# Changing an antibody against a YgdI/YgdR-like domain

The target is a lipoprotein YgdI/YgdR-like SH3-like domain-containing protein from a Gammaproteobacteria bacterium: MTKKLSFALLSLLLLSACTNYFSQYRTVYRIETTDGHRYYSSRQPSLNKSAGIYEIKDLDGNEYRIKQDLIYKVEKYKHKK

The starting binder is an antibody Fv with heavy and light chains: VH: EVQLVQSGGGLVKPGGSLRLSCAASGITISSYAISWVRQAPGKGLEWVSVIFPSGNTHYADSVKGRFTISRDNSKNTLYLQMNSLRAEDTAVYYCARDIRRWDDSDDFDYWGQGTLVTVSS VL: DIQMTQSPSSLSASVGDRVTITCRASQSDSFRLNWYQQKPGKAPKLLIYAASNLESGVPSRFSGSGSETEFTLTISSLHPDDFATYYCQQDFGPTRGTFGQGTKVEIK

The two are predicted to dock like this:
């Protein structure tokens, strides 16, 4: 009985540790324009294909609409909270 | 496939001028942010300047007002005009490209071979 | 301006050793840090971008970690080919990259 409980508890602790490890990080998108301006967002930029415009909501909640050809690069990375 | 070939270095006296060139092949330089980075003999790397696809430029404080980055798109060539040179500008100068587009598969780092500039009396 | 301080300035190690290099930023919020390798007489080569992403073609014994003000480059088992100087570089804001002063790794 104690060995079965210890194994179940260890398994829950391992699952909790994995969940806590991943929750220590958040995904950040850095969007850089062809003039060198940078935007930081928690969400992937949305493309409006018919208008050719990316919609960006930055980390402060400000919204931007940027023509597709003005985007130089977008980088996704994980940032430790 | 992508190459950055540098030229224009040499020996110059303090107060003199030089123009460095960085000729690109395999890419169109006006589509990329390209920097100059220098390394004094036996020292570390120091960022000098950048030009963005829009034409916007930025400079390190140590070179502002003396150095000018530019490009000639018809020659696919980047330039660094260096005026009022000082002994502390003695270094190997590299042109370097940072290219990452999210619609491209890979992020590539390309450097020129380096050009020595010696500023000496 | 963000200052980047590396430690140690140099080290000597044997083939097979685990090597760790630390880079500290003077400000607490960095979204991107790169690691470069430079061999004598050659241009620098990118190893790690955005703190922990391995560049294509770089051996898996290289790894990067850290965030905010402290970043680490680790070589899990040093090879003779890893004799070089290593630089960290921050890359945020409108100006490109401040480099650390470098760490020279010498093979015994």
């Amino acid at each position: 009985m104690t060995k079965k409980l210890s194994f179940a508890l260890l398994s829950l602790l391992l699952l909790s540790a994995c969940t806590n490890y991943f929750s220590q990080y958040r995904t950040v998108y850095r969007i850089e324009t062809t003039d060198g301006h940078r935007y930081y967002s928690s969400r992937q930029p949305s493309l409006n294909k018919s208008a050719g415009i990316y919609e960006i909501k930055d980390l402060d909640g400000n919204e931007y609409r940027i023509k597709q050809d003005l985007i130089y690069k977008v980088e996704k990375y994980k940032h430790k909270k | 496939e992508v190459q950055l070939v540098q030229s224009g270095g040499g020996l110059v006296k303090p107060g003199g001028s030089l123009r460095l060139s960085c000729a690109a092949s395999g890419i169109t330089i006006s589509s990329y942010a390209i920097s100059w980075v220098r390394q004094a003999p036996g020292k570390g790397l120091e960022w000098v300047s950048v030009i963005f696809p829009s034409g916007n430029t930025h400079y390190a404080d140590s070179v502002k007002g003396r150095f000018t980055i530019s490009r000639d798109n018809s020659k696919n060539t980047l330039y660094l005009q260096m005026n009022s040179l000082r002994a502390e500008d003695t270094a190997v100068y590299y042109c370097a490209r940072d290219i990452r587009r999210w619609d491209d598969s890979d992020d590539f780092d390309y450097w020129g071979q380096g050009t020595l500039v010696t500023v000496s009396s | 301006d963000i200052q980047m301080t590396q430690s140690p300035s140099s080290l000597s190690a044997s083939v097979g050793d685990r090597v760790t290099i630390t880079c500290r930023a003077s400000q607490s919020d960095s979204f991107r840090l790169n690691w470069y390798q430079q061999k004598p007489g050659k241009a620098p080569k990118l190893l790690i971008y955005a703190a922990s992403n391995l560049e294509s073609g770089v051996p898996s014994r290289f790894s990067g970690s850290g965030s905010e003000t402290e970043f680490t480059l680790t070589i899990s088992s040093l090879h003779p080919d890893d004799f070089a100087t290593y630089y960290c570089q921050q890359d945020f804001g409108p100006t490109r990259g401040t480099f650390g002063q470098g760490t020279k790794v010498e093979i015994k």

The site lies mostly on target strands, which display basic R30, R38 and K73, acidic E32 and E75, and tyrosines Y40, Y54, Y72 and Y77. A loop adds T34 and D35. Numbering is sequential along each chain. Binder residues are marked heavy or light, and unmarked residues are the target's.

All structures and binding effects here are computed, so experiments might show something different. Each trial changes the baseline, the best design so far.

## The first and second CDR loops

Trial 1 makes heavy A33K, light S30D and light F31D, all in CDR1 loops. The alanine lies against Y72, hydrogen-bonding to it through its backbone. The serine grazes H79, and the phenylalanine rests on Y40 and Y77. True or false: these changes boost predicted affinity?

True, and they become the baseline. Heavy K33 keeps the Y72 contacts and takes over a salt bridge to E32 from light R96. Light D31 hydrogen-bonds to H79 and the K80 backbone, while light D30 only brushes Y40 and Y77. Acids probably suit this basic region, though no change is isolated.

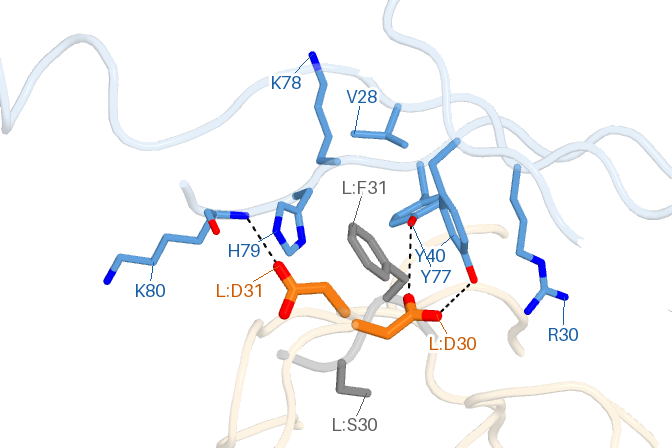
Light F31D and S30D near Y40, Y77, H79 and K80, with old side chains gray, new ones orange and target residues blue. Dashes in these pictures mark polar contacts in a single prediction; the text counts only contacts that most of the models share.

Trial 2 tries heavy S54N and N56E in CDR2, with light F92W in CDR3. The serine hydrogen-bonds to the T34 backbone, the asparagine to the D35 backbone, and the phenylalanine skims R38. Plainly put, does this help or harm predicted binding?

It harms it greatly, leaving no reliable pose. A glutamate beside acidic D35 may be repelled, and the other, larger side chains may not fit.

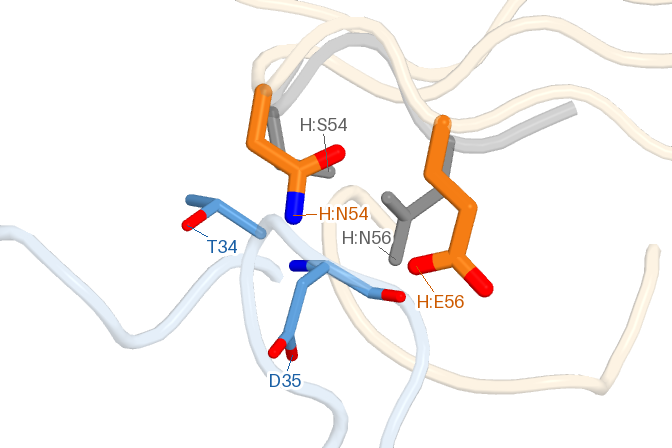
Heavy S54N and N56E beside T34 and D35.

## The CDR3 loops and the Y72 strand

Trial 3 pairs heavy R100F with light P94E, both in CDR3 loops. The arginine lies on Y72 and hydrogen-bonds to the I71 backbone, while the proline just reaches G36 and R38. Do these changes hurt predicted binding?

Yes, badly, and the model cannot place the antibody with confidence. Phenylalanine cannot donate arginine's hydrogen bond, and losing proline may loosen the light loop.

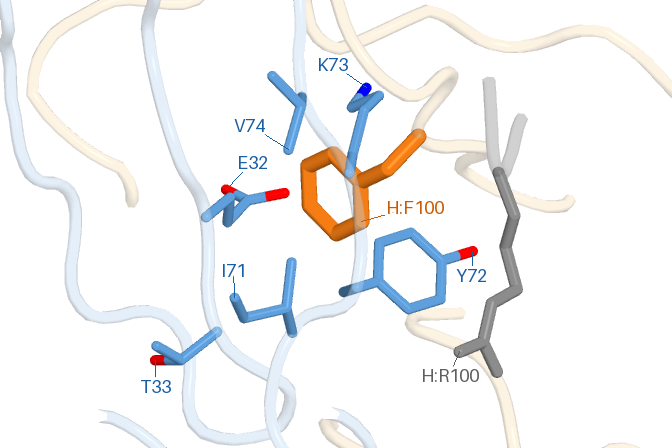
Heavy R100F near I71, Y72 and K73.

Trial 4 combines heavy R101T, light D30G and light D91R. Heavy R101 lies along K73 and forms a salt bridge with E75. Light D30 brushes Y40 and Y77, and light D91, in CDR3, pairs with R30 and R38. True or false: modelled affinity rises?

False; it falls steeply, with no dependable complex. The likeliest cause is the charge reversal at light 91, which would put an arginine against the target's arginines.

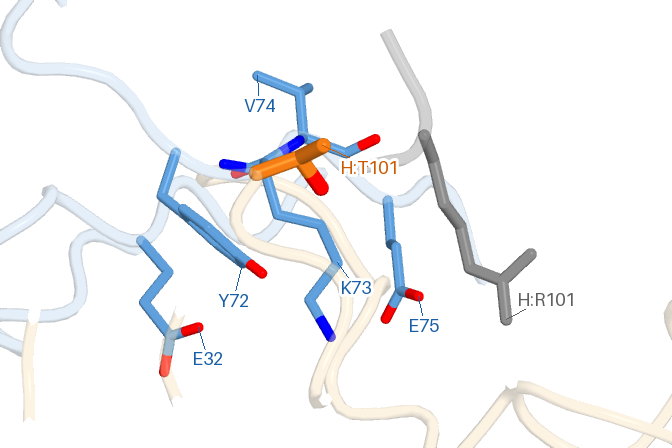
Heavy R101T near K73, V74 and E75.

Trial 5 makes heavy K33N and R100I. Both old residues rest on Y72, the lysine also reaching E32 and the arginine the I71 backbone. Is this expected to help or harm binding?

It harms it severely, and the pose becomes uncertain. Asparagine cannot form the salt bridge and isoleucine has no side-chain donor, so either loss could be responsible.

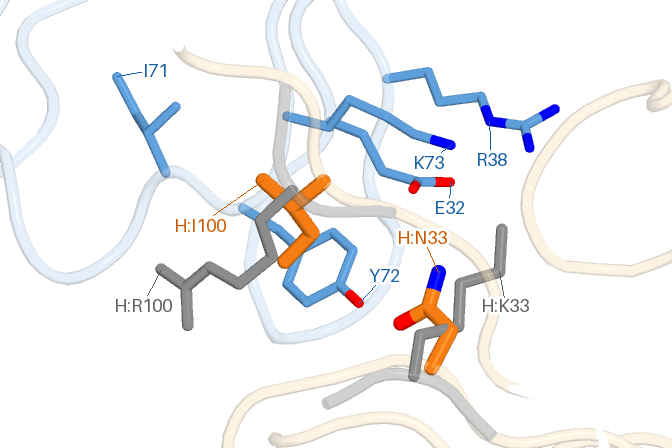
Heavy K33N and R100I around E32, I71 and Y72.

Trial 6 tries heavy P53G in CDR2 and light R32I in CDR1. The proline sits against T34 and Y72. The arginine pairs with E75 and touches Y77, but also presses on like-charged R30 near K73. Does the pair hurt predicted binding?

Yes, heavily, and no convincing pose emerges. Glycine removes proline's packing and stiffness, which may outweigh any relief from charge repulsion. The isoleucine's own effect is unknown.

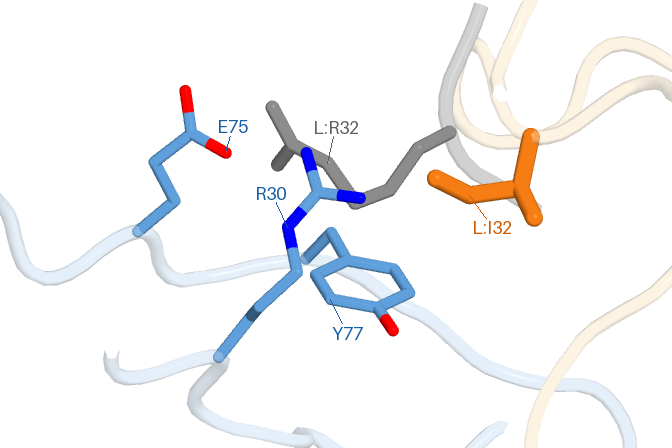
Light R32I among R30, E75 and Y77.

Trial 7 makes heavy I99R and R100Y in CDR3. The isoleucine grazes Y72 and K73, and the arginine holds Y72 and the I71 backbone. True or false: computed affinity improves?

False; it drops sharply, and the placement is unreliable. The positive charge may now sit too near K73, and tyrosine may not reproduce arginine's backbone contact.

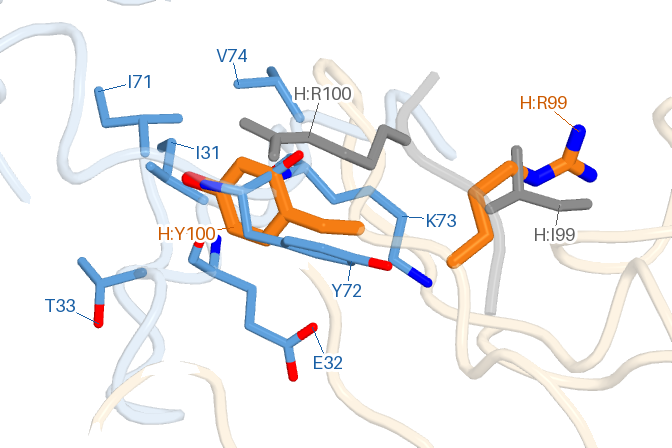
Heavy I99R and R100Y by I71, Y72 and K73.

Trial 8 makes the conservative changes heavy D98E, in CDR3, and light Y49F, in the framework. The aspartate pairs with K73 near E32 and bonds to Y72 through its backbone. The tyrosine leans on E75. Do they help or harm modelled binding?

They harm it. Heavy E98 keeps those contacts, but light F49 only skims E75, and light N53 loses its hydrogen bond to the K76 backbone. The weakened light-chain contact may be the cause, although the longer acid could contribute.

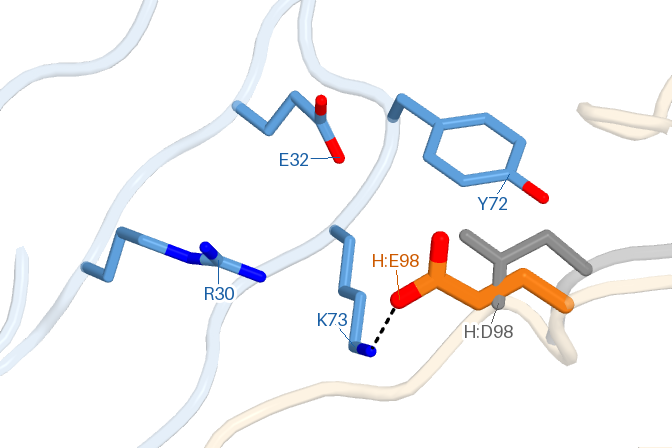
Heavy D98E near E32, Y72 and K73.

Trial 9 pairs heavy K33N with R100W, again replacing the partners of E32 and the I71 backbone on Y72. Does this hurt predicted binding?

Yes, by a wide margin, with no trustworthy pose. A large ring evidently does not rescue the combination, but the shared heavy K33N prevents blaming tryptophan alone.

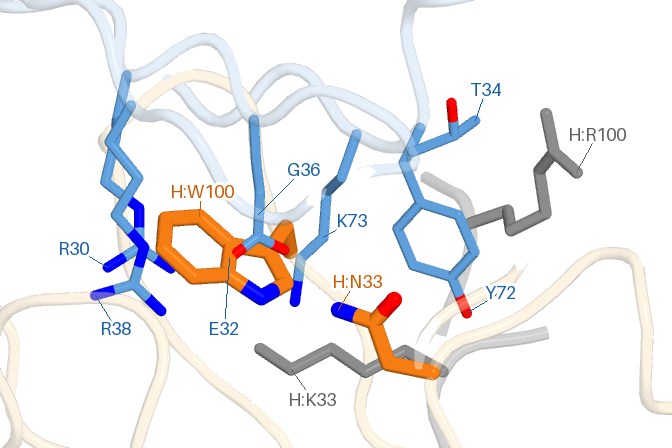
Heavy K33N and R100W near E32, R38 and Y72.

Trial 10 makes heavy W102V and D103N in CDR3. The tryptophan spreads over Y54, I71, K73 and V74, while the aspartate has no lasting target contact. True or false: expected affinity goes up?

True, and both changes join the baseline. Heavy V102 keeps Y54 and I71, and heavy N103 grazes Y54. Heavy R100 gains a hydrogen bond to the D69 backbone, while heavy R101 gives up its E75 salt bridge and bonds backbone to backbone with Y72. Less bulk may let the loop settle along the strand, though the removed charge could also matter.

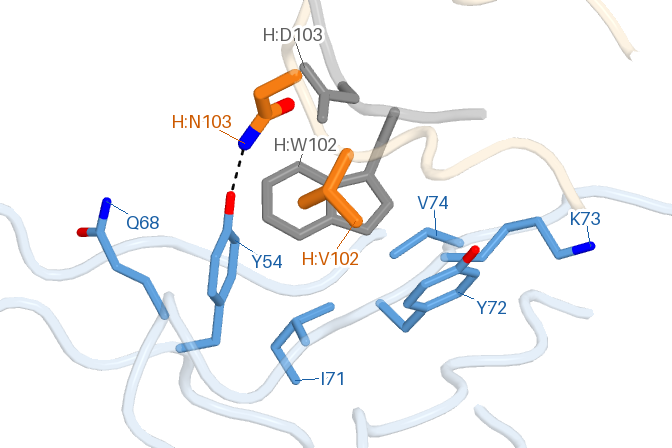
Heavy W102V and D103N near Y54, I71 and V74.

## The T34 loop and the R30–R38 patch

Trial 11 tries heavy S54A and light R32T. The serine touches D35 and bonds to the T34 backbone through both its hydroxyl and its own backbone. The arginine now rests on R30 and Y77, close to R38. Does this help or harm predicted binding?

It helps, and both changes are carried forward. Heavy A54 keeps the backbone bond and the D35 contact, and light T32 stays on Y77. Light D31 leaves H79 and gains a salt bridge with R30. Removing a positive charge beside the target's arginines is a plausible reason. It also suggests that trial 6 suffered from its glycine or isoleucine rather than from losing this arginine.

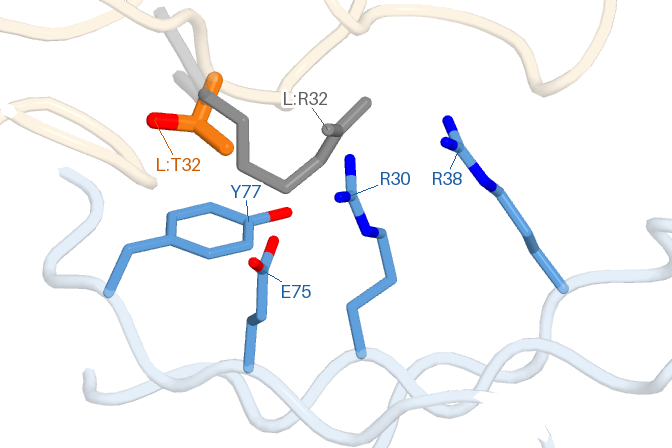
Light R32T near R30, R38 and Y77.

Trial 12 makes heavy P53S and light D91Q. The proline contacts T34 and Y72, and the aspartate forms salt bridges with R30 and R38 despite nearby E75. Do the changes hurt computed binding?

Yes, greatly, and the model settles on no pose. Glutamine can hydrogen-bond but lacks the charge, and serine lacks proline's rigidity. Either may matter.

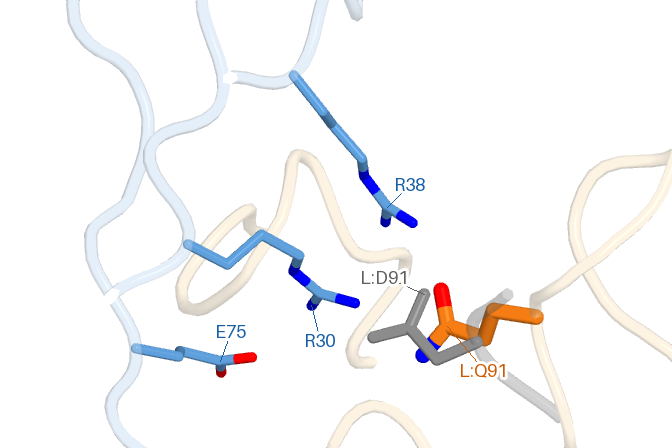
Light D91Q near R30, R38 and E75.

Trial 13 combines heavy F52W with light D31L and D91P. The CDR2 phenylalanine covers T34, D35 and G36. Both aspartates pair with R30 and R38, and light D31 also hydrogen-bonds to Y40 and Y77. True or false: predicted affinity increases?

False; it plunges, and no credible complex forms. Stripping these acids from the arginine patch probably costs most, which obscures the tryptophan's effect.

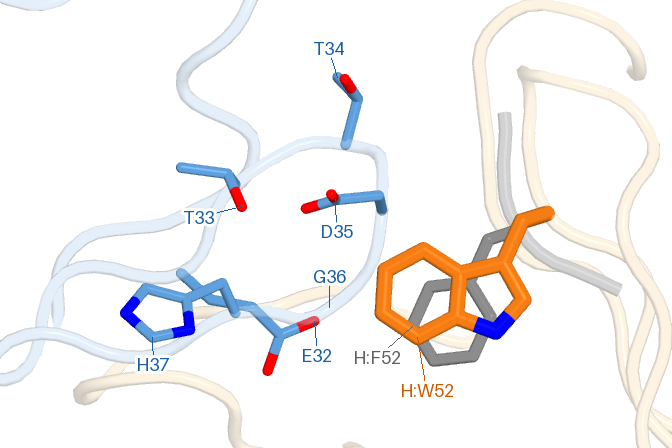
Heavy F52W beside T34, D35 and G36.

## Y72, K73 and their flanks

Trial 14 makes heavy K33E, R100K and V102T. The lysine pairs with E32, the arginine bonds to the D69 and I71 backbones, and the valine touches Y54. Is binding expected to be helped or harmed?

Harmed, and severely, with the pose in doubt. Glutamate would face like-charged E32, and lysine may not span the backbone groups as arginine does.

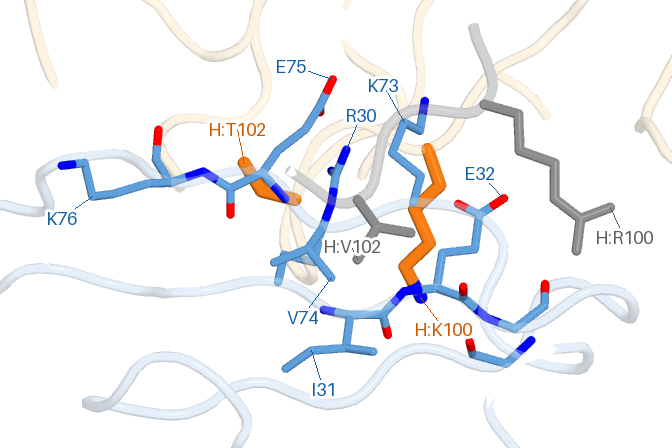
Heavy R100K and V102T, with E32, K73 and V74 among the target residues shown.

Trial 15 tries heavy D98A and I99Y. The aspartate pairs with K73 and touches Y72, and the isoleucine brushes both. Does this hurt modelled binding?

Yes, it does. Heavy A98 retains only its backbone bond to Y72. Heavy Y99 lies on K73 and hydrogen-bonds to E75, and light D91 picks up K73. However, light Y49 leaves E75, light N53 releases K76, and light D31 packs no longer against Y40. The gains apparently do not repay these losses and the missing heavy-chain salt bridge.

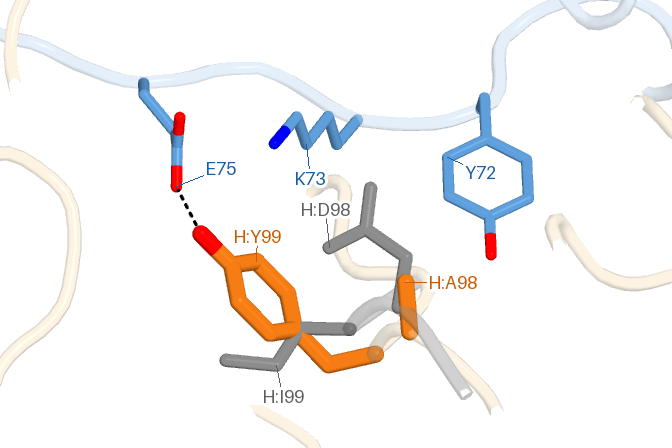
Heavy D98A and I99Y near Y72, K73 and E75.

Trial 16 combines heavy K33R and N56R with light Y49T. The lysine engages E32 and Y72, the asparagine lies against D35 and bonds to its backbone, and the tyrosine rests on E75. True or false: computed affinity climbs?

False; it falls a long way. Heavy R33 keeps E32 and Y72 but nears K73, heavy R56 only grazes D35, and light T49 hydrogen-bonds to E75. Heavy F52 slips off T34. A looser hold on that loop may contribute, but the contacts do not fully explain so large a drop.

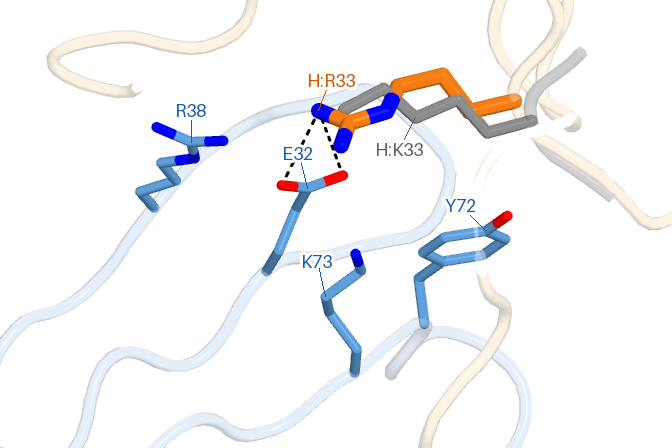
Heavy K33R among E32, R38, Y72 and K73.

Trial 17 makes heavy I99R with light D31P and P94S. The isoleucine skims Y72 and K73, the aspartate engages R30, R38, Y40 and Y77, and the proline now rests on G36 and R38. Does this help or harm predicted binding?

It harms it greatly, leaving the antibody without a secure placement. The changes remove an acid and add a base against a largely positive surface, and exchanging prolines may distort both light loops.

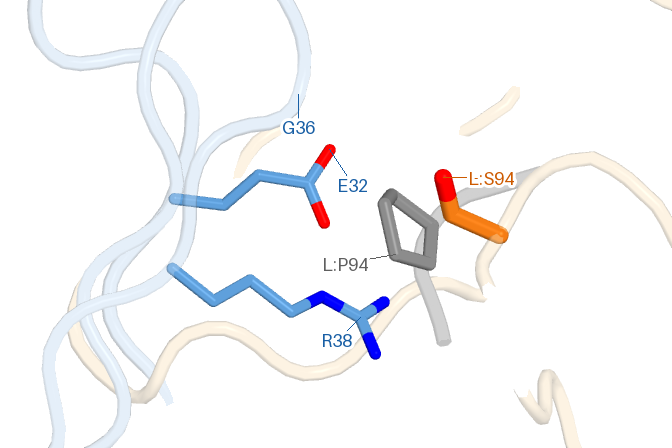
Light P94S near E32, G36 and R38.

## What this target wants

The best design is the baseline from trial 11, carrying heavy A33K, S54A, W102V and D103N with light S30D, F31D and R32T. Its modelled interface is confident, and it is predicted to bind far better than the start.

Its sequence is: VH: EVQLVQSGGGLVKPGGSLRLSCAASGITISSYKISWVRQAPGKGLEWVSVIFPAGNTHYADSVKGRFTISRDNSKNTLYLQMNSLRAEDTAVYYCARDIRRVNDSDDFDYWGQGTLVTVSS VL: DIQMTQSPSSLSASVGDRVTITCRASQSDDDTLNWYQQKPGKAPKLLIYAASNLESGVPSRFSGSGSETEFTLTISSLHPDDFATYYCQQDFGPTRGTFGQGTKVEIK

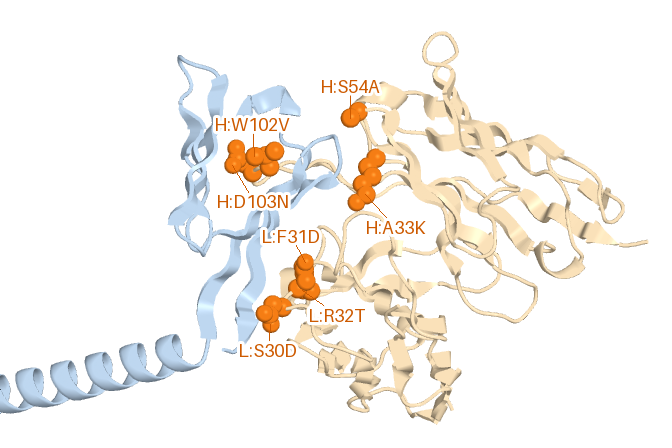
The final complex, with the target pale blue, the binder pale orange and side chains that differ from the start as orange spheres.

Because changes always came in groups, each preference is an inference. The predictions favor aspartates at light 31 and 91 facing R30 and R38, a neutral threonine at light 32 against Y77, and light D30 beside H79. Around Y72, they favor lysine at heavy 33 for E32, aspartate at heavy 98 for K73, and arginine at heavy 100 for the D69 and I71 backbones.

The T34 loop appears to suit heavy F52, P53, a small residue at heavy 54, and N56. Valine suffices at heavy 102 against Y54, while light Y49 and N53 hold E75 and K76, and light P94 covers G36 and R38.

The predictions argue against positive charge beside R30 and R38, removing the paired acids, replacing heavy R100 or the interface prolines, and assuming that a larger side chain will grip better.